# Mutating an antibody Fv against a phage portal protein

The surface this antibody covers on its target, a phage portal protein, is mostly loop, flanked by strands and helices. Acidic side chains are scattered across it, among lysines and small nonpolar patches.

Target sequence: MSALKAFLQPVMAGVTKEVIVSNRFKDEEGKAVPFVIKAITQKDNEKLARMSRKNVSVNGSPVEKLDNLLYTKRLVLACVQEPDFSNQEMCKYYGTEDPLDVPSQMLSIGEYNRLSEAILELNGMKDAEDKLEEAKNS

Starting Fv: VH: EVTLKESGPALVKPTQTLTLTCTFSGFSLDEPGVIVGWIRQPPGKALEWLANILPKDLKFYNPSLKNRLTISKDTSKNQVVLTMTNMDPVDTATYYCARRGFSSFRVWGQGTMVTVSS VL: DIQMTQSPSSLSASVGDRVTITCLASEDINYRLAWYQQKPGKAPKLLIYAARVLRSGVPSRFSGSGSGTDYTLTISSLQPEDFATYYCQQSRTLSLTFGGGTKVEIK

Backbone model:
Amino acid sequence: MSALKAFLQPVMAGVTKEVIVSNRFKDEEGKAVPFVIKAITQKDNEKLARMSRKNVSVNGSPVEKLDNLLYTKRLVLACVQEPDFSNQEMCKYYGTEDPLDVPSQMLSIGEYNRLSEAILELNGMKDAEDKLEEAKNS
Amino acid sequence: EVTLKESGPALVKPTQTLTLTCTFSGFSLDEPGVIVGWIRQPPGKALEWLANILPKDLKFYNPSLKNRLTISKDTSKNQVVLTMTNMDPVDTATYYCARRGFSSFRVWGQGTMVTVSS
Amino acid sequence: DIQMTQSPSSLSASVGDRVTITCLASEDINYRLAWYQQKPGKAPKLLIYAARVLRSGVPSRFSGSGSGTDYTLTISSLQPEDFATYYCQQSRTLSLTFGGGTKVEIK
Repeated sequence: MSALKAFLQPVMAGVTKEVIVSNRFKDEEGKAVPFVIKAITQKDNEKLARMSRKNVSVNGSPVEKLDNLLYTKRLVLACVQEPDFSNQEMCKYYGTEDPLDVPSQMLSIGEYNRLSEAILELNGMKDAEDKLEEAKNS
Repeated sequence: EVTLKESGPALVKPTQTLTLTCTFSGFSLDEPGVIVGWIRQPPGKALEWLANILPKDLKFYNPSLKNRLTISKDTSKNQVVLTMTNMDPVDTATYYCARRGFSSFRVWGQGTMVTVSS
Repeated sequence: DIQMTQSPSSLSASVGDRVTITCLASEDINYRLAWYQQKPGKAPKLLIYAARVLRSGVPSRFSGSGSGTDYTLTISSLQPEDFATYYCQQSRTLSLTFGGGTKVEIK
């Protein structure tokens, strides 16, 4: 009974972190404006993965594989609270109707990689997978 | 140090056109990423967003007021201008201009009270 | 348009009290929410953006929480200078909308 009670907790959504992706984004005082990123649930992550599949041919047979580029774009869009890449003002400024394309239009390679790595770290995806693979190989 | 100041008439008659000017100090409208908006507040009531102007002369209006509003900027004077046609007593409010960050209004002018009455 | 319903419309509290203000959106706004403080005769001041991020210089007794349609501003220990009206604002859509306000009066 006490063990069950410990596990009847609401999902902890919305753990956030501020990340300085670039110093070129400045506030009215000239200070760097951080991106605000958040953790998502495993249910959310599974949905993103399902929406990011592509068909490839393996020995002439169709096989579904994860489209890593599309998945990364969806993950960035889902995990960034500020700025809001789905905001229509932002989309129009960057010349796209697809929010998934806004970070690519907005960010340099280095900026995008810093943002993506921070998102993976916040969600525990890099460290947990690395530790699991290390345990499997030892 | 960034400041904004609204200017315009304190009294307007019904059906007349209101023209408000927001003058900036401490930054230039030509700077990348500068967004300026207008918000109004009737006495004792909630805030209502009116319009935003972005770089590349992109303009966005409150849909319920779109036919009555025009926003423009004059970068040589470092000013943003709001025009609102066909004024009515229900438009009596304090009008603010504000500099917007990504999603929120970070720096506000002091506001200018506009009364619409016959 | 997304309607923002604030509650309560007013409240009275003593210095040191924990104060909670609720903002309910008519549809999911996915943390696209800001909180403003407005004192009489003054322009609003931004306190919190992205639902939970305090603006630099805002006292740590202010916090934001919530998700989806339900958001909360909390003042953990009310101070005399916190007498003001508080507004939420959604930015998920182009048509930015504000809540009706919550007037906080000190007993």

Every structure and change in binding described here is computed, not measured. Antibody residues carry H: or L: for the heavy or light chain, target residues have no prefix, and numbering is sequential along each chain. Each step mutates the incumbent, the best design so far.

## Step 1: H:Asn52His and H:Pro55Tyr

When H:Asn52His and H:Pro55Tyr are modeled, the complex is destabilized. In the incumbent's CDR-H2, H:Asn52 hydrogen-bonds to Glu89 and H:Pro55 rests against Tyr93. Two larger rings may crowd this helical stretch of the target, but the variant has no reliable pose to check.

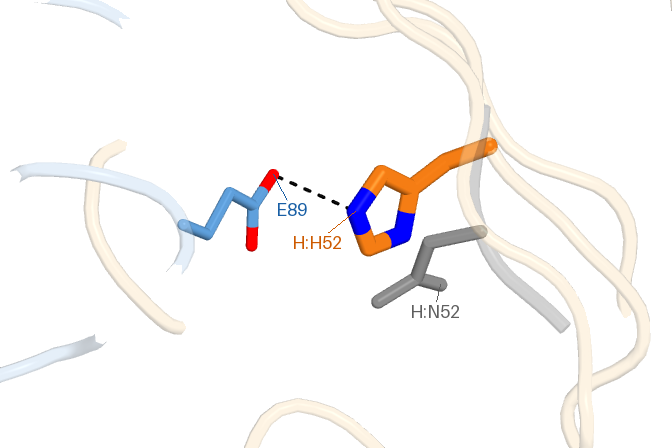
H:Asn52His beside Glu89, with the old side chain gray, the new one orange and the target blue. Each close-up shows one of several predicted models, with close polar atoms joined by dashes; some don't hold up in repeat predictions, and the text doesn't count them.

## Step 2: H:Phe102Leu and L:Tyr31Asn

H:Phe102Leu with L:Tyr31Asn is a large predicted loss for binding. H:Phe102, in CDR-H3, lies against Val33, Glu82, Pro83 and Met90, while L:Tyr31 meets Gln81. Both mutations remove aromatic surface, though the variant cannot be placed confidently enough to show what remains.

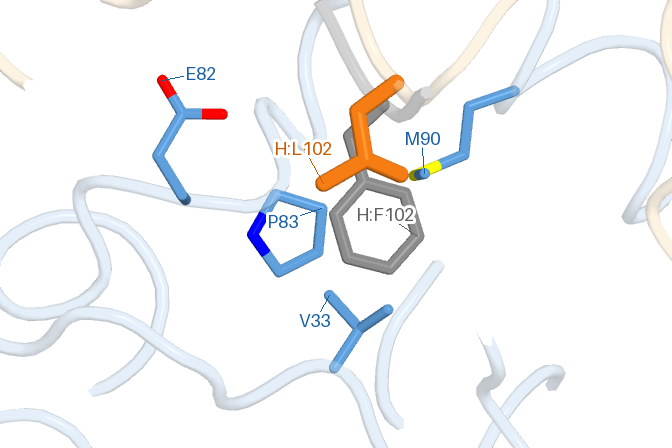
H:Phe102Leu with target Val33, Glu82, Pro83 and Met90.

## Step 3: L:Tyr31Asn and L:Leu94Val

There is reason to expect that L:Tyr31Asn with L:Leu94Val makes binding stronger, and both are carried forward. The asparagine only grazes Gln81, while the valine keeps leucine's contacts with Gln88 and Glu89. Hydrogen bonds appear from the L:Asn30 backbone to Gln81 and from L:Tyr49 to Glu18, although H:Phe102 leaves Met90. Smaller side chains may let the light chain settle differently.

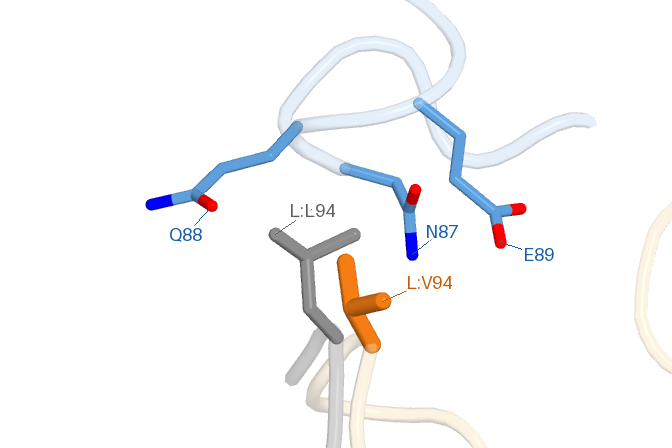
L:Leu94Val with target Asn87, Gln88 and Glu89.

## Step 4: H:Pro32Ser and H:Phe102Leu

If H:Pro32Ser and H:Phe102Leu were made, binding would probably be badly compromised. Neither proline nor serine at H:32 holds a target contact. The leucine keeps Glu82 and Pro83 but misses Val33, perhaps lacking the ring's reach. Both hydrogen bonds gained in step 3 disappear, though the L:Ala50 backbone finds Gln81.

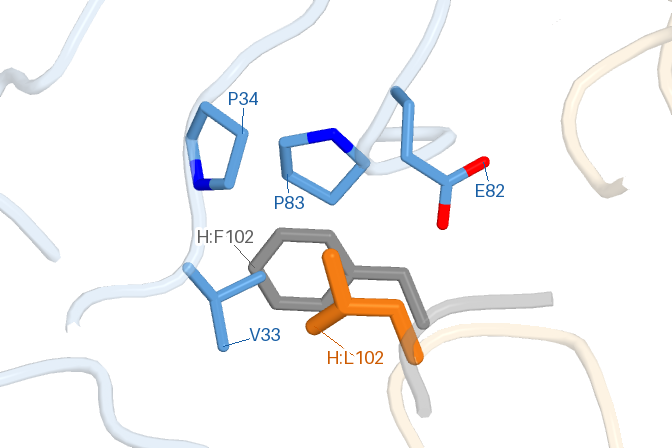
H:Phe102Leu with target Val33, Pro34, Glu82 and Pro83.

## Step 5: H:Pro55Ile and H:Arg99Ile

The modeled complex suggests that H:Pro55Ile with H:Arg99Ile loosens binding. H:Ile55 still meets Tyr93, but neighboring H:Lys56 loses its hydrogen bond to that residue's backbone, possibly because proline no longer constrains the loop. H:Ile99 gives up arginine's contact with Glu28, which H:Phe27 now touches.

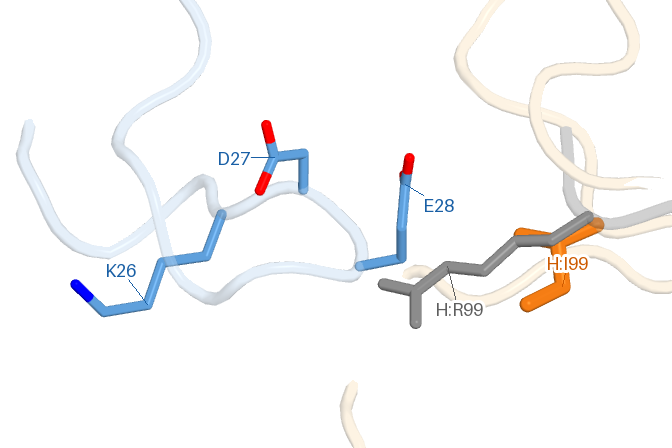
H:Arg99Ile with target Lys26, Asp27 and Glu28.

## Step 6: H:Arg106Asn, L:Arg32His and L:Arg52Thr

Applied to the incumbent, H:Arg106Asn, L:Arg32His and L:Arg52Thr are predicted to disfavor binding strongly. H:106 trades salt bridges to Asp27 and Glu28 for simple contact with Glu28. L:32 exchanges its Asp84 salt bridge and Gln81 contacts for a hydrogen bond to Glu82, and L:52 stops brushing Gly14 and Thr16. The pose shifts, plausibly because so much positive charge is withdrawn from an acidic surface.

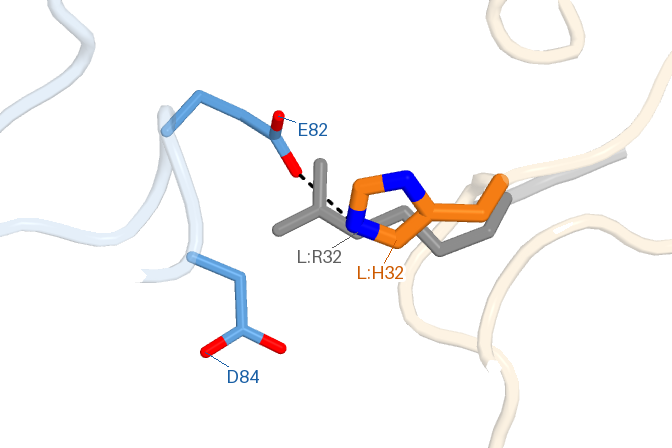
L:Arg32His with target Glu82 and Asp84, the old binder laid onto the new pose.

## Step 7: H:Arg100Leu and H:Phe102Leu

Modeling H:Arg100Leu with H:Phe102Leu greatly destabilizes the complex, and no dependable pose emerges. Leucine cannot reproduce the salt bridge from H:Arg100 to Glu89, nor offer the flat ring that H:Phe102 sets against Val33, Glu82 and Pro83. Either loss could matter.

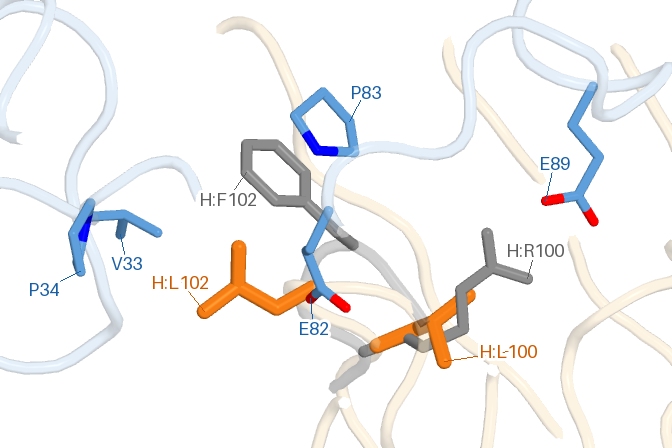
H:Arg100Leu and H:Phe102Leu laid onto the earlier pose, with target Val33, Pro34, Glu82, Pro83 and Glu89.

## Step 8: H:Pro55Gly and H:Phe102Gly

H:Pro55Gly with H:Phe102Gly is a computed loss for binding. H:Gly102 holds no target contact, H:Gly55 scarcely reaches Tyr93, and H:Lys56 lets go of Tyr93 as H:Leu54 picks it up. Glycine removes packing surface and probably loosens both loops. The contacts do not explain why this costs less than the variants containing H:Leu102.

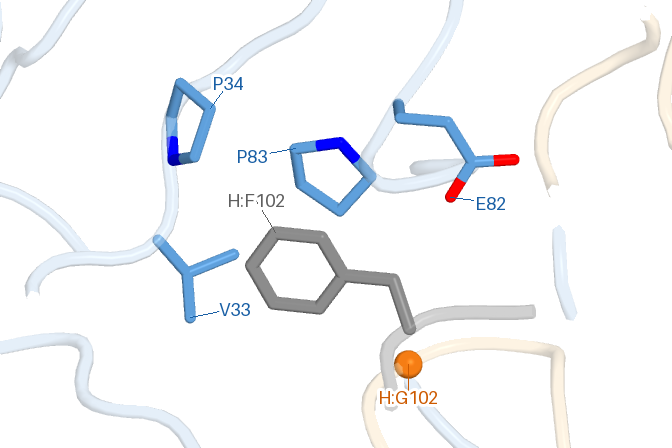
H:Phe102Gly with target Val33, Pro34, Glu82 and Pro83.

## Step 9: H:Ser28Lys, L:Val94Thr and L:Leu96Trp

H:Ser28Lys, L:Val94Thr and L:Leu96Trp together can be expected to strengthen binding, and this variant becomes the incumbent. The threonine keeps Glu89 but not Gln88, while H:28 and L:96 make no lasting target contact before or after. Hydrogen bonds from H:Asn52 to Glu89 and from L:Asn30 to Gln81 are lost, so the contacts leave the gain unexplained.

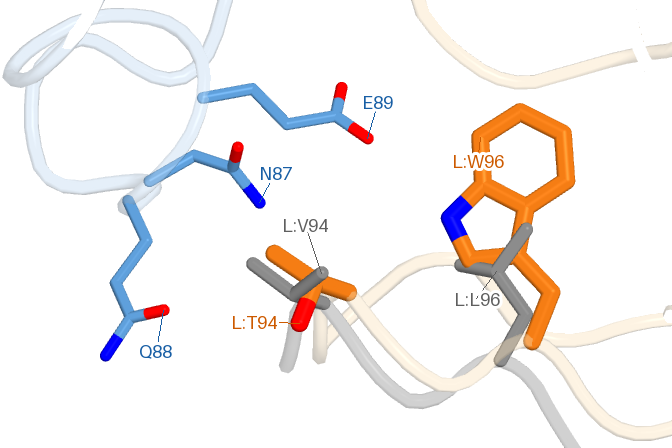
L:Val94Thr and L:Leu96Trp with target Asn87, Gln88 and Glu89.

## Step 10: H:Phe102Tyr, L:Tyr49Phe and L:Arg55Met

With H:Phe102Tyr, L:Tyr49Phe and L:Arg55Met, binding would probably be severely compromised. H:Tyr102 retains Glu82 but loses Pro83, L:Phe49 leaves Glu82, and neutral L:Met55 forfeits the salt bridge to Glu28. A new bridge from L:Arg92 to Asp84 apparently cannot compensate. Even the swaps that differ by just a hydroxyl come with altered contacts.

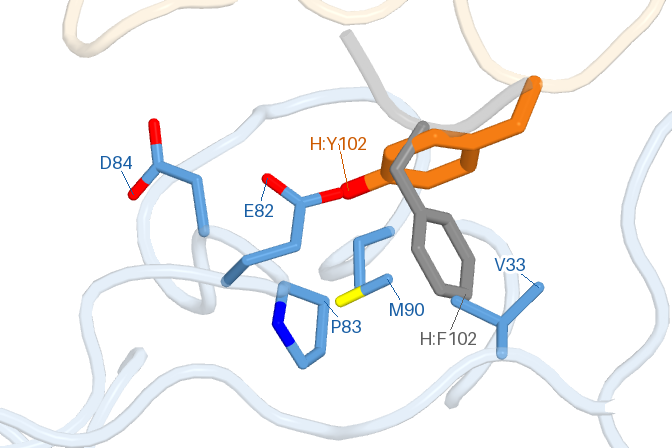
H:Phe102Tyr with target Val33, Glu82, Pro83, Asp84 and Met90.

## Step 11: H:Phe102Leu, L:Arg52Asn and L:Thr94Val

The model suggests that H:Phe102Leu, L:Arg52Asn and L:Thr94Val loosen binding greatly. The leucine holds Pro83 but not Glu82, and L:52 loses its faint touch on Thr16. L:Val94 recovers Gln88, and H:Asn52 again bonds to Glu89. Restored contacts need not offset the removal of a ring and a charge.

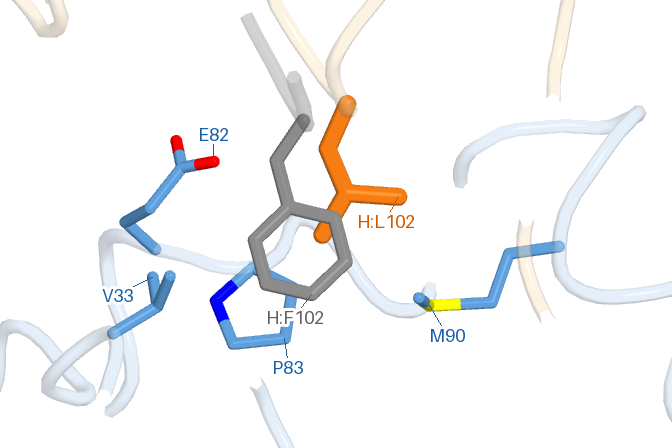
H:Phe102Leu with target Val33, Glu82, Pro83 and Met90.

## Step 12: H:Phe102His and L:Asn30Ser

Applied to the incumbent, H:Phe102His and L:Asn30Ser heavily disfavor modeled binding. The histidine disengages from Glu82 and Pro83, and the serine drops asparagine's hydrogen bond to Lys38. A smaller, polar ring may suit this patch poorly, and serine may be too short to reach the lysine.

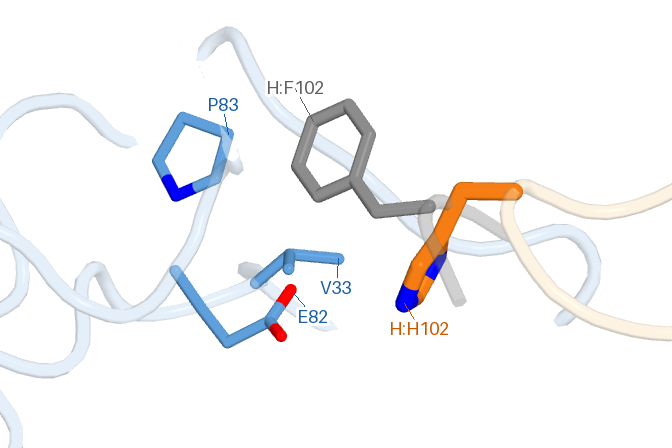
H:Phe102His with target Val33, Glu82 and Pro83.

## Step 13: H:Phe60Val and L:Ser56Asp

There is reason to expect that H:Phe60Val with L:Ser56Asp makes binding much weaker. H:Phe60 lies across Glu89 and Lys92, a span valine may not cover. L:Ser56 hydrogen-bonds to Lys31, which aspartate could attract, but that target loop also carries several acids. With the variant's pose uncertain, both readings are tentative.

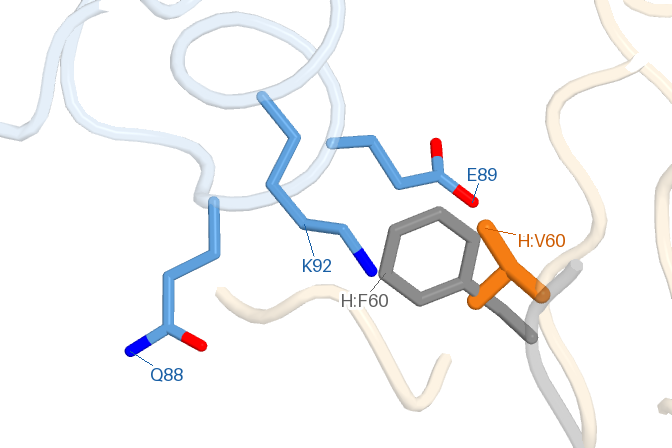
H:Phe60Val with target Gln88, Glu89 and Lys92.

## Step 14: H:Phe102Leu and L:Val53Arg

If H:Phe102Leu and L:Val53Arg were made, binding would probably suffer greatly. Where valine only skims Glu18 and Val36, arginine forms a salt bridge with Glu18. However, H:Leu102 loses Glu82 and Pro83, and hydrogen bonds from H:Ser103 to Glu82 and from L:Asn30 to Lys38 vanish. The new charge pairing seems insufficient against those losses.

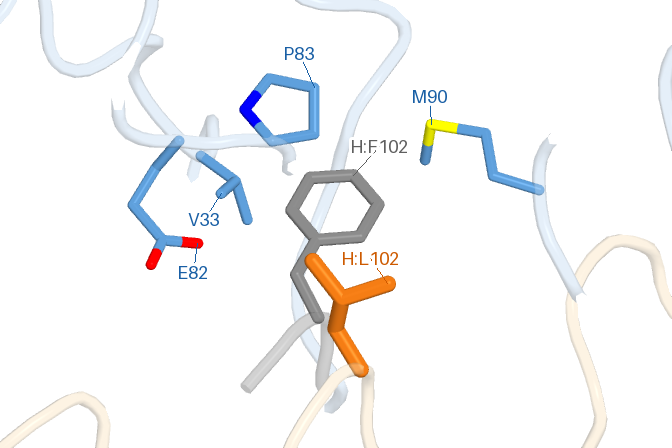
H:Phe102Leu with target Val33, Glu82, Pro83 and Met90.

## Step 15: H:Leu54Tyr and L:Arg55Thr

Modeling suggests that H:Leu54Tyr with L:Arg55Thr loosens binding sharply, leaving no trustworthy pose. H:Leu54 sits against Glu89, where tyrosine may be too bulky, and short, neutral threonine cannot replace the salt bridge from L:Arg55 to Glu28.

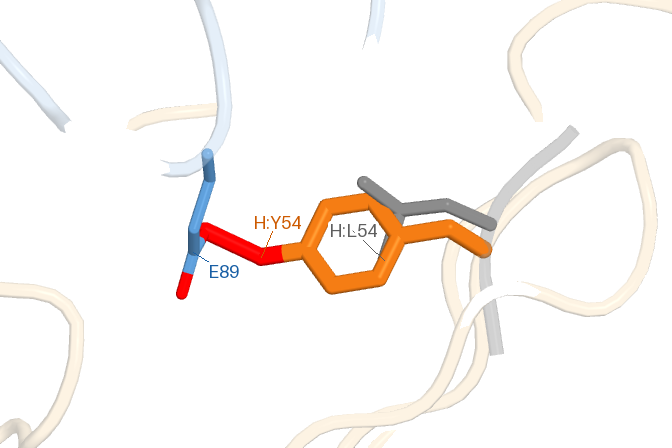
H:Leu54Tyr with target Glu89.

## Step 16: H:Gly101Leu and L:Trp96Leu

Applied to the incumbent, H:Gly101Leu and L:Trp96Leu are predicted to favor binding, and both are kept. Where glycine has no stable contact, H:Leu101 rests on Asp27 and Val33. L:96 returns to its starting residue, still without engaging the target.

Nearby, H:Pro32 and H:Phe102 gain Phe25, H:Arg99 trades Glu28 for a hydrogen bond to the Lys26 backbone, and H:Arg106 loses its bridge to Asp27. Broader nonpolar packing is a plausible reason for the gain, though neither mutation is tested alone.

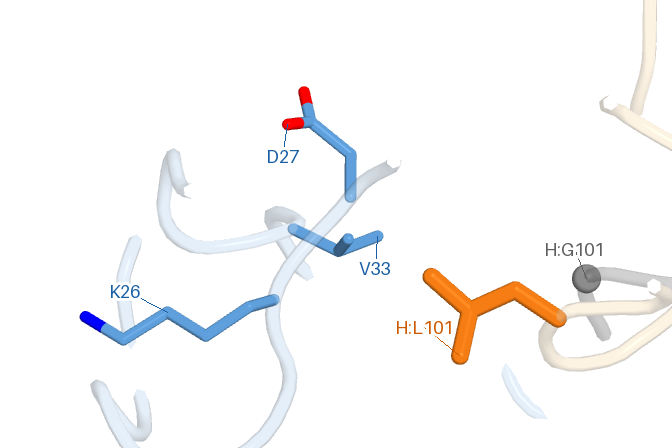
H:Gly101Leu with target Lys26, Asp27 and Val33.

## Step 17: H:Phe102His and L:Arg32Ser

When H:Phe102His and L:Arg32Ser are modeled, the complex is destabilized. The histidine keeps Val33 and Glu82 and hydrogen-bonds to the Pro34 backbone, but loses Phe25, Phe35 and Pro83. The serine bonds to Gln81 without arginine's salt bridge to Asp84. New polar contacts apparently do not repay the lost packing and charge.

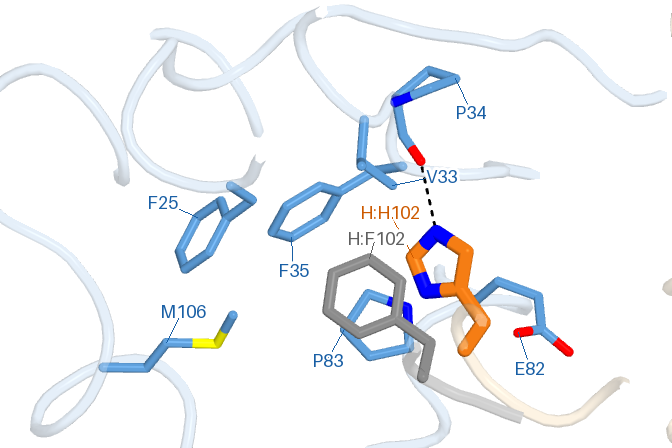
H:Phe102His with target Phe25, Val33, Pro34, Phe35, Glu82, Pro83 and Met106.

## The resulting design

The best design is the incumbent from step 16, predicted to bind far better than the start. It carries H:Ser28Lys, H:Gly101Leu, L:Tyr31Asn and L:Leu94Thr, and its interface is modeled with confidence.

Final Fv: VH: EVTLKESGPALVKPTQTLTLTCTFSGFKLDEPGVIVGWIRQPPGKALEWLANILPKDLKFYNPSLKNRLTISKDTSKNQVVLTMTNMDPVDTATYYCARRLFSSFRVWGQGTMVTVSS VL: DIQMTQSPSSLSASVGDRVTITCLASEDINNRLAWYQQKPGKAPKLLIYAARVLRSGVPSRFSGSGSGTDYTLTISSLQPEDFATYYCQQSRTTSLTFGGGTKVEIK

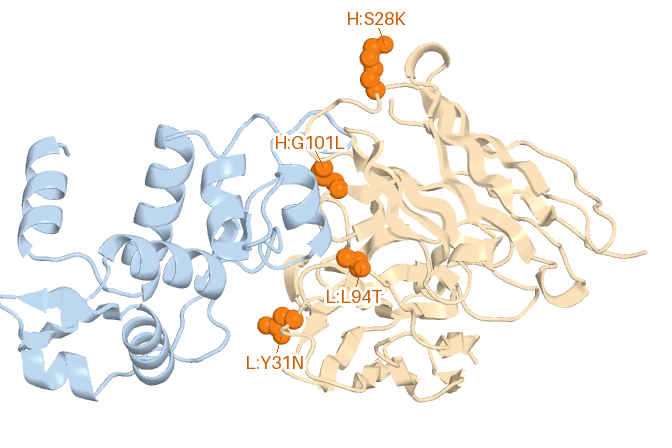
The final complex, target pale blue and binder pale orange, with side chains that differ from the start as orange spheres.

## What this target wants

Because mutations always come in groups here, preferences at single positions are inferences. The predictions favor a hydrophobic CDR-H3 center, with phenylalanine at H:102 against Phe25, Val33, Phe35, Glu82 and Pro83, and leucine beside it at H:101. Around that center they favor arginines facing acids: H:Arg100 at Glu89, H:Arg106 and L:Arg55 at Glu28, and L:Arg32 at Asp84.

Along the target helix, they favor keeping rigid H:Pro55 on Tyr93 and aromatic H:Phe60 across Glu89 and Lys92. The preferred design also has hydrogen bonds from H:Ser103 to Glu82 and from L:Asn30 to Lys38, with compact side chains at L:31 and L:94.

The predictions argue against neutralizing those arginines, adding bulky rings to CDR-H2 and replacing H:Phe102. Every variant with leucine, glycine, histidine or tyrosine there is predicted to bind less well, whatever accompanies it.